Scientist: How does a nanobody grip a site where a small hydrophobic patch lies among long, flexible, positively charged side chains? That is the problem posed by this acyl-CoA thioesterase from Legionella.

The target sequence is: MFQIELQVRDYECDFQGIVNNANYLHYFEHARHTFLSTMDINFFEITQKEIYLVIYRTEIDYLVPLTYKDIFKVNVEFKRISNLRGTFHQKIMVNDAIYTKGVFFVTALNSKKKPISLDFINLNHV

The starting nanobody is: EVQLVESGGGLVQAGGSLRLSCVASGIQVSTRILAWYRQPPGNERDWVATIIGGSSDYADSVKGRFTVSRDNAKNTLYLQMNSLEPEDTATYYCWDLANDIWGQGTLVTVSS

In silico complex, binder last:
């Protein structure tokens, strides 16, 4: 299971001392970008085309709030729905307790906004 | 229930113009990633154009001739097709990416 470790920063908290909801999206996104940076793009090396992941739906469950200076892990798991659509399933965890769950529904577009196959993500599972 | 209904297809001479409509129900066209595809006779569906947010782009074969637009009040996606060529002959489909829903299609025949 891919994961990264982060710590809550002062500027991410509201005046009540808890992490502002928008910053959870940043934590999830950073983990996804780190996961994708390890990808091997054999499929597109010949064409050298740019690939843009676009989120078209997000589902988040806020179970336990993160607070000032919490150290947490963000995991990343990718699942296919179809050739053109997939989901990232992510959890924010503190000491093995689940604090937040996120499901991010994605498609891949090329530089011309053409929907393209997500096969390049699955190359790291072989 | 999400439904997409294409219309506006027909027979047109080369060099002519045609506007296709895709009327949506169960979604708001203003908030969706929507695309036009076409299936020439005996061939696979080919991507034509995508609209996302306030931005659109097109397959090279139609760029400069085709334009995608939305009418949010009518909840309708349009494909304006100009300078039509015989190779534009196809059944045209609109597609809602998020729900993976296709319309029934509308046939465009371009005669030489």
């Amino acid at each position: 299971m891919f994961q990264i470790e982060l710590q809550v920063r002062d500027y991410e908290c509201d005046f009540q001392g808890i992490v502002n909801n928008a910053n959870y999206l940043h934590y999830f996104e950073h983990a996804r970008h780190t996961f994708l940076s390890t990808m091997d793009i054999n499929f597109f090396e010949i064409t050298q085309k740019e690939i843009y992941l676009v989120i078209y739906r997000t589902e988040i469950d806020y179970l336990v709030p993160l607070t000032y200076k919490d150290i947490f892990k963000v995991n990343v798991e990718f699942k296919r729905i179809s050739n053109l659509r997939g989901t990232f399933h992510q959890k924010i965890m503190v000491n093995d307790a689940i604090y937040t769950k996120g499901v991010f529904f994605v498609t891949a577009l090329n530089s011309k906004k053409k929907p393209i196959s997500l096969d390049f993500i699955n190359l790291n599972h072989v | 229930e999400v439904q997409l209904v294409e219309s506006g297809g027909g027979l047109v001479q080369a060099g002519g113009s045609l506007r296709l409509s895709c009327v949506a129900s169960g979604i708001q066209v203003s908030t969706r990633i929507l695309a036009w595809y076409r299936q020439p006779p005996g061939n696979e569906r080919d991507w034509v154009a995508t609209i996302i947010g306030g931005s659109s782009d097109y397959a090279d074969s139609v760029k400069g001739r085709f334009t995608v637009s939305r009418d949010n009040a009518k909840n309708t996606l349009y494909l304006q097709m100009n300078s039509l060529e015989p190779e534009d002959t196809a059944t045209y489909y609109c597609w809602d990416l998020a729900n993976d829903i296709w319309g029934q299609g509308t046939l465009v025949t371009v005669s030489s």

Colleague: The structures and binding effects here may be plausible, but all are computed, not measured. Numbering runs sequentially along each chain, without an antibody scheme.

The target's strands present V54, Y56, T107 and L109, while its loops supply S82, L84, R85 and the stretch K112, K113, K114 and P115. The nanobody meets the lysine loop with CDR2 and nearby framework residues, and the region around Y56 and R85 with CDR3. Each variant is made from the best design so far, the reference, and compared with it.

Scientist: How does the T50Q+S56W variant bind compared with the starting design?

Colleague: It is predicted to bind far more weakly. In CDR2, T50 rests against the target's K113 and hydrogen-bonds to its backbone, while S56 only grazes that lysine. The variant cannot be placed reliably on the target. A longer glutamine might spoil the hydrogen bond, or tryptophan might crowd the loop, but this pair cannot separate the two.

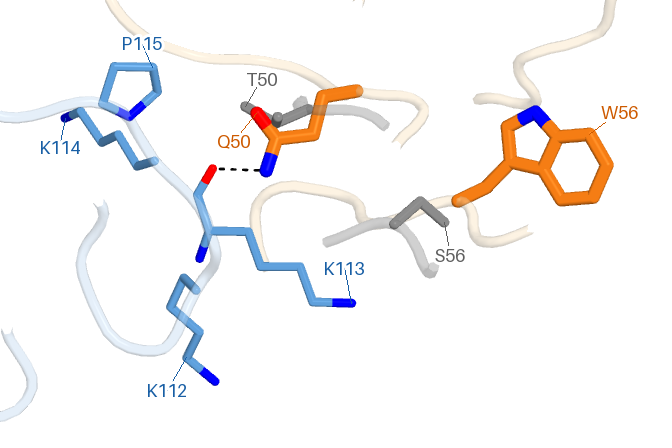
T50Q+S56W near target K112, K113, K114 and P115, with old side chains gray, new ones orange and target residues blue. Dashes in these pictures mark polar contacts in a single prediction; only those that persist from model to model count as bonds in the text.

Scientist: Does the D57G variant hold onto the target as well as before?

Colleague: Yes, and far better in the prediction, so it becomes the reference. D57 in CDR2 lies against the target's K112 and K113 without forming a salt bridge, whereas glycine hardly reaches either. Hydrogen bonds from binder S55 to K113 and from the binder's Y58 backbone to K112 disappear, but so does a close approach between like charges, binder K63 and target K112. Glycine may let the loop settle with less strain and repulsion.

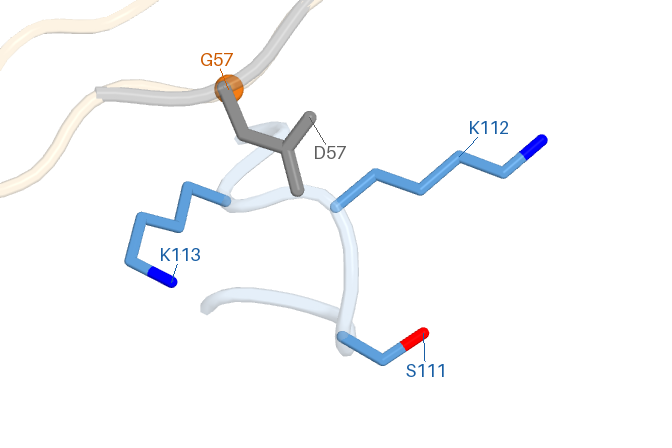
D57G beside target S111, K112 and K113.

Scientist: Tell me whether Y58G+D100E gains or loses affinity.

Colleague: It gains predicted affinity, and both changes join the reference. Binder position 58 has only marginal contact with target K112, before and after. In CDR3, E100 keeps the aspartate's packing and salt bridge with target R85 and adds a hydrogen bond to target S82. Glutamate's extra methylene plausibly supplies the reach, though removing the tyrosine may also contribute.

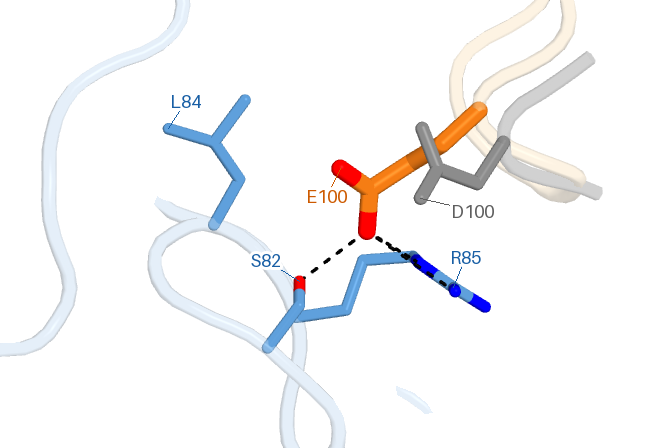
D100E beside target S82, L84 and R85.

Scientist: Is S56D+A98P expected to keep, gain or lose binding?

Colleague: It is expected to lose binding, so the reference stays. Binder residue 56 still just brushes target K113. In CDR3, A98 sits against target Y56 and makes a backbone hydrogen bond to R85, and proline retains both. The contacts do not explain the loss, although proline's ring could restrict the loop's shape.

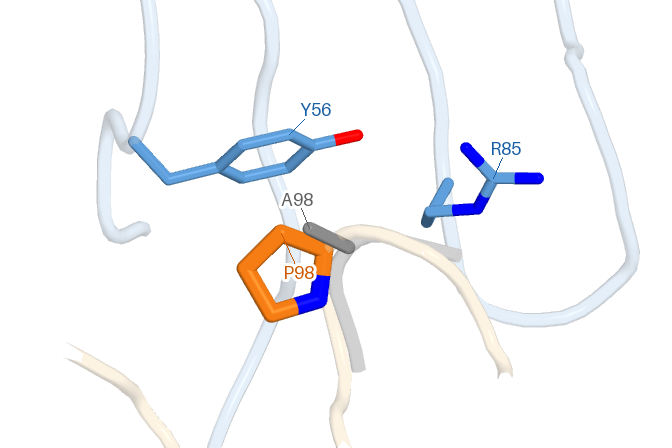
A98P beside target Y56 and R85.

Scientist: For T31I+A98P, which way does binding move, if at all?

Colleague: Downward, by the prediction. Residue 31 in CDR1 makes no lasting target contact in either form. Proline again keeps alanine's contacts, but its neighbour L97 loses touch with target Y56 and R85, while binder I52 picks up target L109. Both proline variants fare worse, which suggests that it disturbs CDR3.

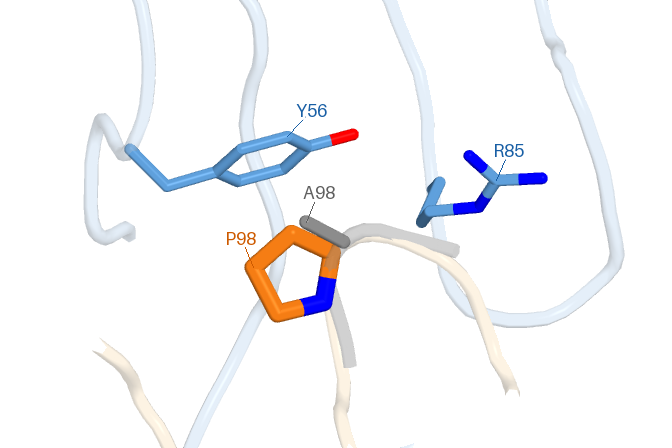
A98P with target residues Y56 and R85.

Scientist: True or false: T50E+S55E strengthens binding.

Colleague: False; modelled binding gets far weaker, and no dependable arrangement of the complex emerges. In the reference, binder T50 bonds to the backbone of target K113, and binder S55 is at the edge of that lysine's reach. Acids might seem suited to a lysine loop, but opposite charge probably cannot replace a close fit to its backbone.

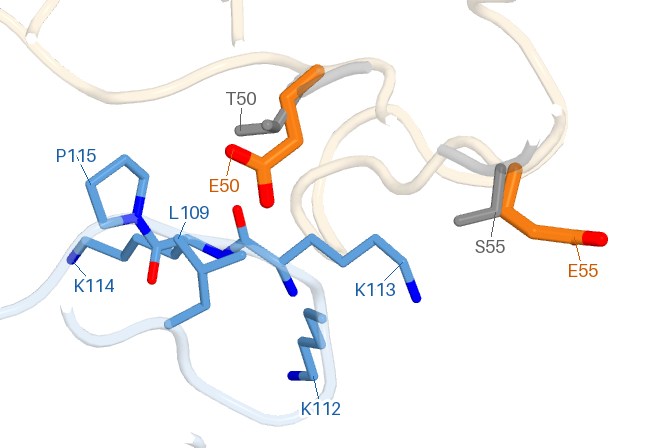
T50E+S55E laid onto the earlier design's pose, near target L109, K112, K113, K114 and P115.

Scientist: Describe how T50I binds compared with the reference.

Colleague: It is predicted to bind far more weakly. Isoleucine still lies against target K113 and also reaches P115, but the hydrogen bond to the K113 backbone is gone. Both side chains branch at the beta carbon, and only threonine has a hydroxyl. This single change suggests that the polar bond matters more than added hydrophobic contact, and position 50 could account for both earlier pairs that alter it.

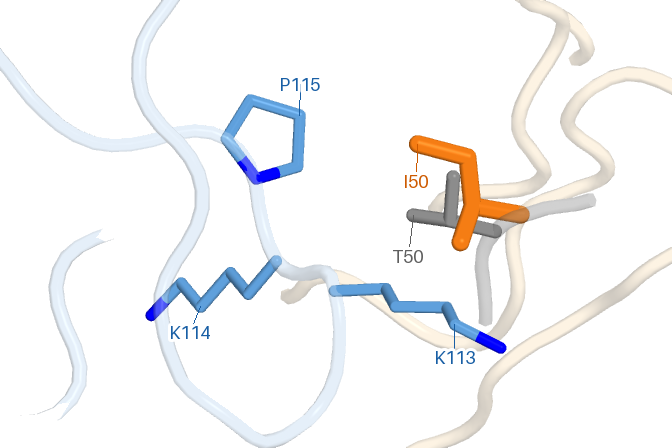
T50I beside target K113, K114 and P115.

Scientist: Does I52D+W95F hold on as well as the reference?

Colleague: No, it is computed to hold far less well, with no trustworthy bound structure. In the reference, I52 in CDR2 leans on target K113, and W95 in CDR3 covers target L84 and P115. Aspartate removes a nonpolar surface suited to lysine's hydrocarbon stem, and phenylalanine offers a smaller ring. Either could be responsible.

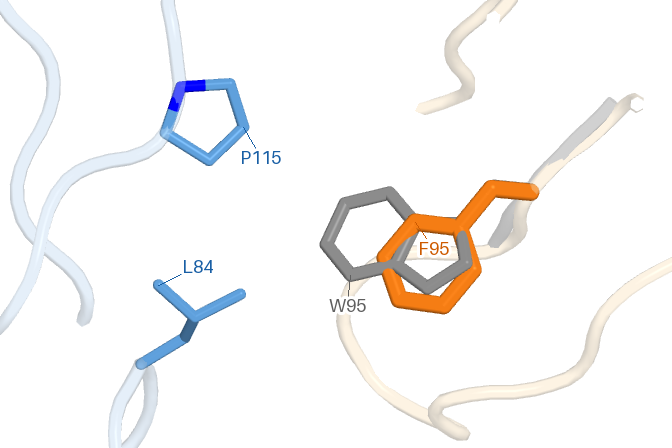
W95F laid onto the earlier design's pose, near target L84 and P115.

Scientist: Does G57D+E100D gain or lose affinity?

Colleague: It loses predicted affinity. Both changes restore starting residues. D57 now forms a salt bridge with target K112, but binder K63 again comes close to that lysine. The shorter D100 keeps its bridge to target R85 but loses the bond to S82, and binder A98 loses its backbone bond to R85. The new salt bridge apparently cannot cover these costs, though each change's share is unclear.

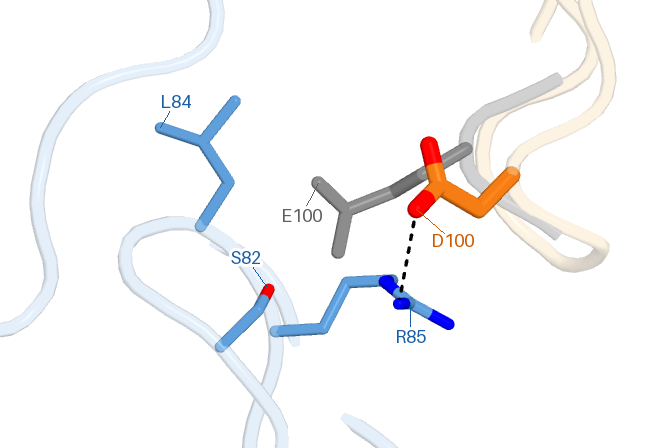
E100D beside target S82, L84 and R85.

Scientist: Would you expect I52V+S55T to keep, gain or lose binding?

Colleague: It is expected to keep about the same binding, so the reference stands. Valine, one carbon smaller, preserves the contact with target K113, and threonine stays as peripheral as serine. A hydrogen bond appears between the backbones of binder G58 and target K112, without evident benefit.

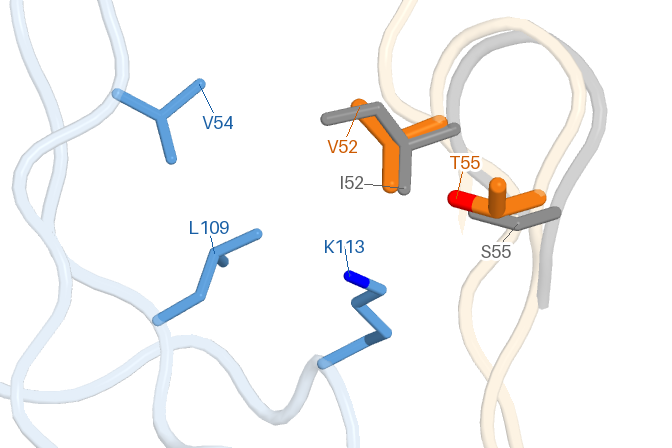
I52V+S55T near target V54, L109 and K113.

Scientist: For S56D alone, what is the direction of any shift in binding?

Colleague: There is essentially none in the prediction, and the change is not kept. Aspartate, like serine, scarcely meets target K113, and the backbone bond from binder G58 to target K112 appears again. Since S56D is neutral alone, A98P is the likely cause of the loss when they are combined.

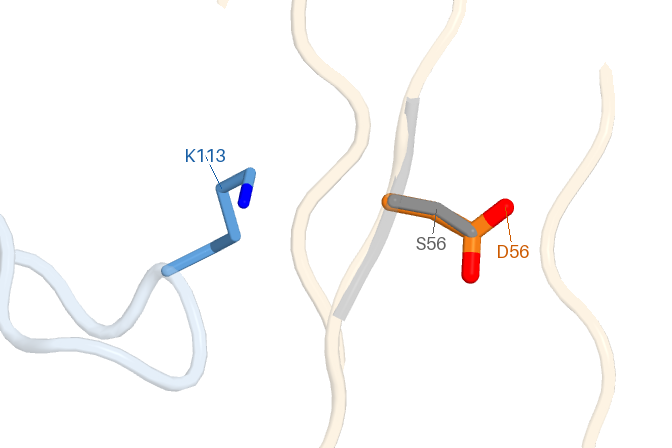
S56D beside target K113.

Scientist: True or false: T50F+A98F strengthens binding.

Colleague: False; predicted binding is far weaker, and the nanobody's position becomes uncertain. Phenylalanine at 50 has no hydroxyl for the backbone of target K113, and at 98 it puts a large ring where a methyl group meets target Y56. Crowding is plausible at both, but losing T50 might suffice, so this says little about A98F itself.

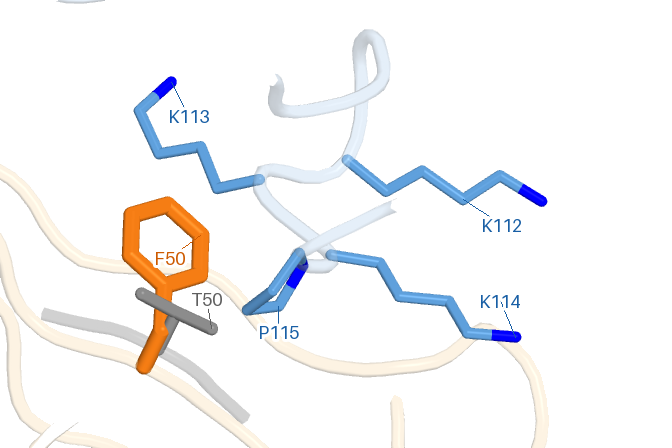
T50F laid onto the earlier design's pose, near target K112, K113, K114 and P115.

Scientist: How does L97K+A98Q bind compared with the reference?

Colleague: Far more weakly, according to the prediction, which finds no convincing way to seat it. L97 in CDR3 nestles among target Y56, R85, T107 and P115, with binder A98 alongside on Y56. Lysine would bring a positive charge into that largely nonpolar contact, close to the arginine, while glutamine adds polar bulk. Both could hurt.

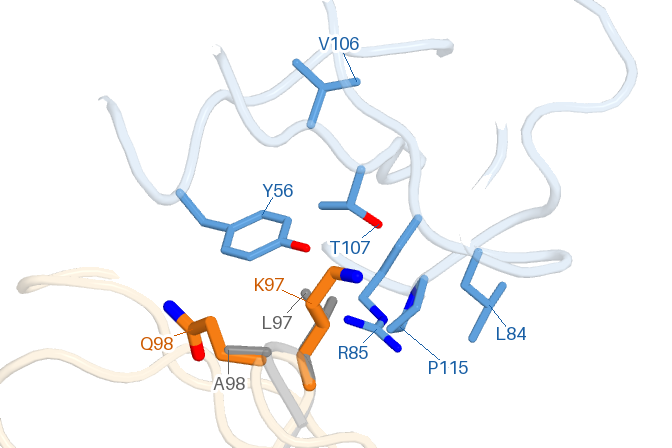
L97K+A98Q laid onto the earlier design's pose, near target Y56, L84, R85, V106, T107 and P115.

Scientist: Does S55E hold onto the target as well as before?

Colleague: Yes, about as well in the model, and the reference is unchanged. Glutamate turns a glancing contact with target K113 into a salt bridge. Such a pair at an interface's edge may gain little, because both charges are already well solvated by water. This also points to T50E as the damaging half of T50E+S55E.

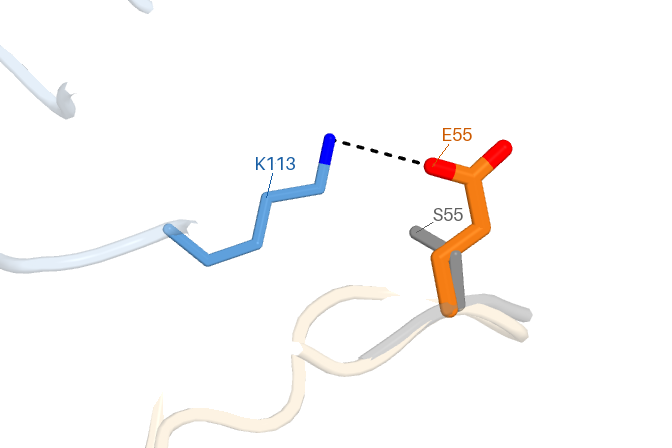
S55E beside target K113.

Scientist: Tell me whether I52V+L97F gains or loses affinity.

Colleague: It loses a great deal of predicted affinity. V52 still meets target K113. F97 keeps target T107 and P115 and reaches L109, but gives up Y56 and R85. Binder W95 also loses target P115, while binder I33 gains target V54. Since I52V is tolerated alongside S55T, the likelier cause is the rigid ring, which seems to fit differently from leucine and displace neighbouring contacts.

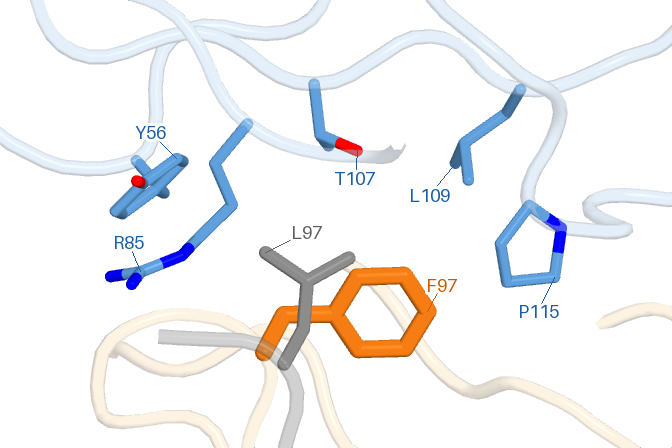
L97F among target Y56, R85, T107, L109 and P115.

Scientist: Is S56T+G58K likely to keep, gain or lose binding?

Colleague: It is predicted to keep it, without displacing the reference. These CDR2 residues still only skim the target, 56 at K113 and 58 at K112, although framework W47 loses its contact with target K113. Even a positive charge is tolerated at 58, perhaps because it can point away from the target's lysines.

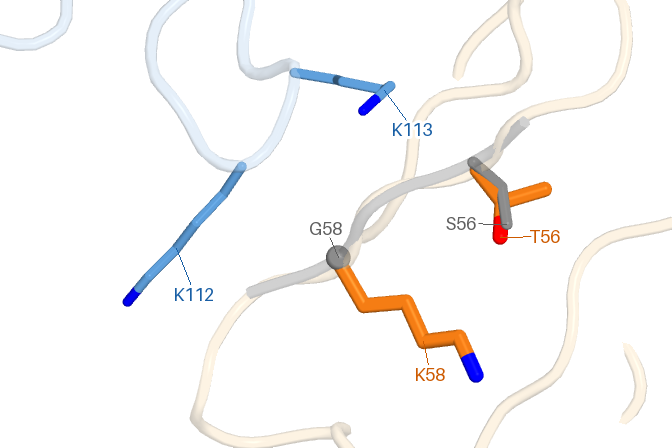
S56T+G58K near target K112 and K113.

Scientist: For S55D, which way does binding move, if at all?

Colleague: Computed binding moves neither way, so the change is not carried forward. Aspartate makes closer contact with target K113 than serine does and forms a salt bridge. As with glutamate here, the attraction may only repay the cost of shedding water.

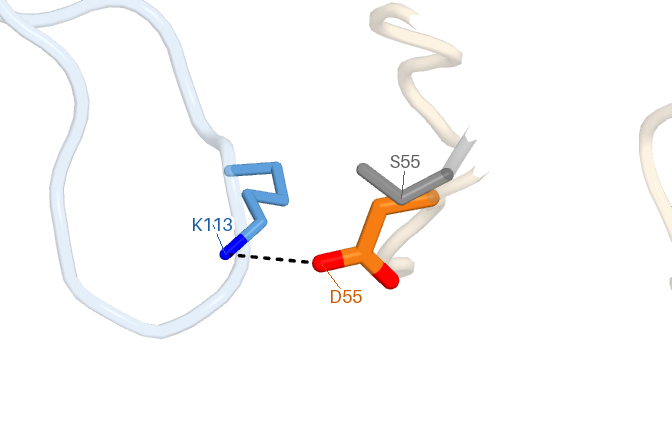
S55D beside target K113.

Scientist: True or false: S55D+S56T strengthens binding.

Colleague: False; predicted binding is essentially unchanged. Binder D55 again lies against target K113 and pairs with its charge, while T56 remains on the fringe of that lysine. Both positions seem to accept small polar residues without gaining from them.

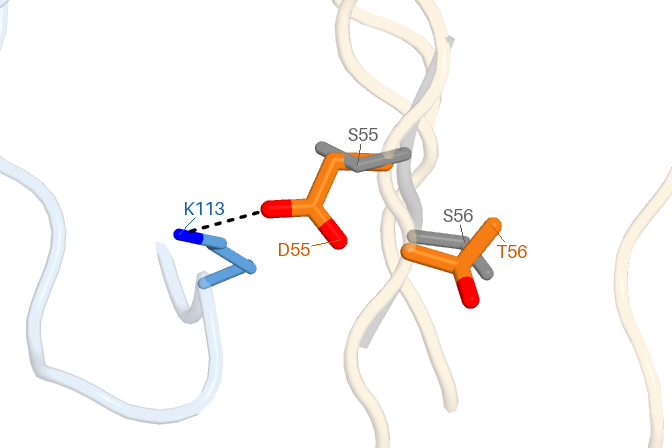
S55D+S56T beside target K113.

Scientist: Which design comes out best overall?

Colleague: The one carrying D57G+Y58G+D100E. It is predicted to bind far better than the start, with moderate confidence in the modelled interface.

Its sequence is: EVQLVESGGGLVQAGGSLRLSCVASGIQVSTRILAWYRQPPGNERDWVATIIGGSSGGADSVKGRFTVSRDNAKNTLYLQMNSLEPEDTATYYCWDLANEIWGQGTLVTVSS

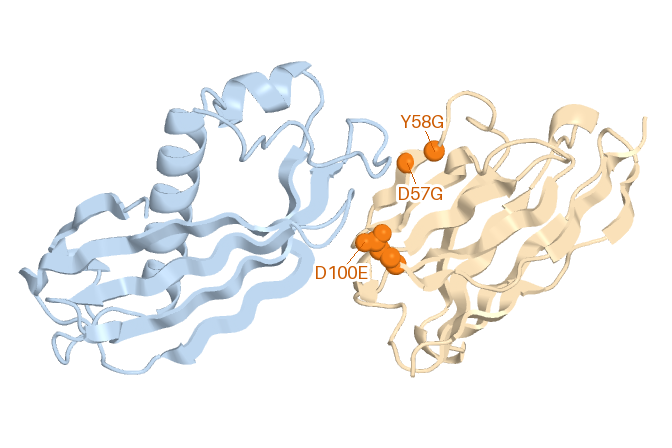
The whole final complex, with the target pale blue, the binder pale orange and side chains that differ from the start as orange spheres.

Scientist: So what does this target want from a binder?

Colleague: Along the target's lysine loop, the predictions favor fit over added negative charge. They favor threonine at binder position 50, bonded to the backbone of target K113, a branched nonpolar residue at 52, and glycine at 57. Framework W47 spans target K112 through P115, and binder D60 pairs with K112, though no variant tests either.

In CDR3, they favor leucine at 97 among target Y56, R85, T107 and P115, with a small alanine at 98. The best design also has tryptophan at 95 over target L84 and P115, and glutamate at 100 reaching both target R85 and S82. The evidence for these CDR3 positions comes from paired changes, so it is less direct.

The predictions argue against replacing T50, putting a charge or an aromatic ring at 97, or stiffening 98 with proline. Extra acids at binder positions 55 and 56 are tolerated but bring no expected gain.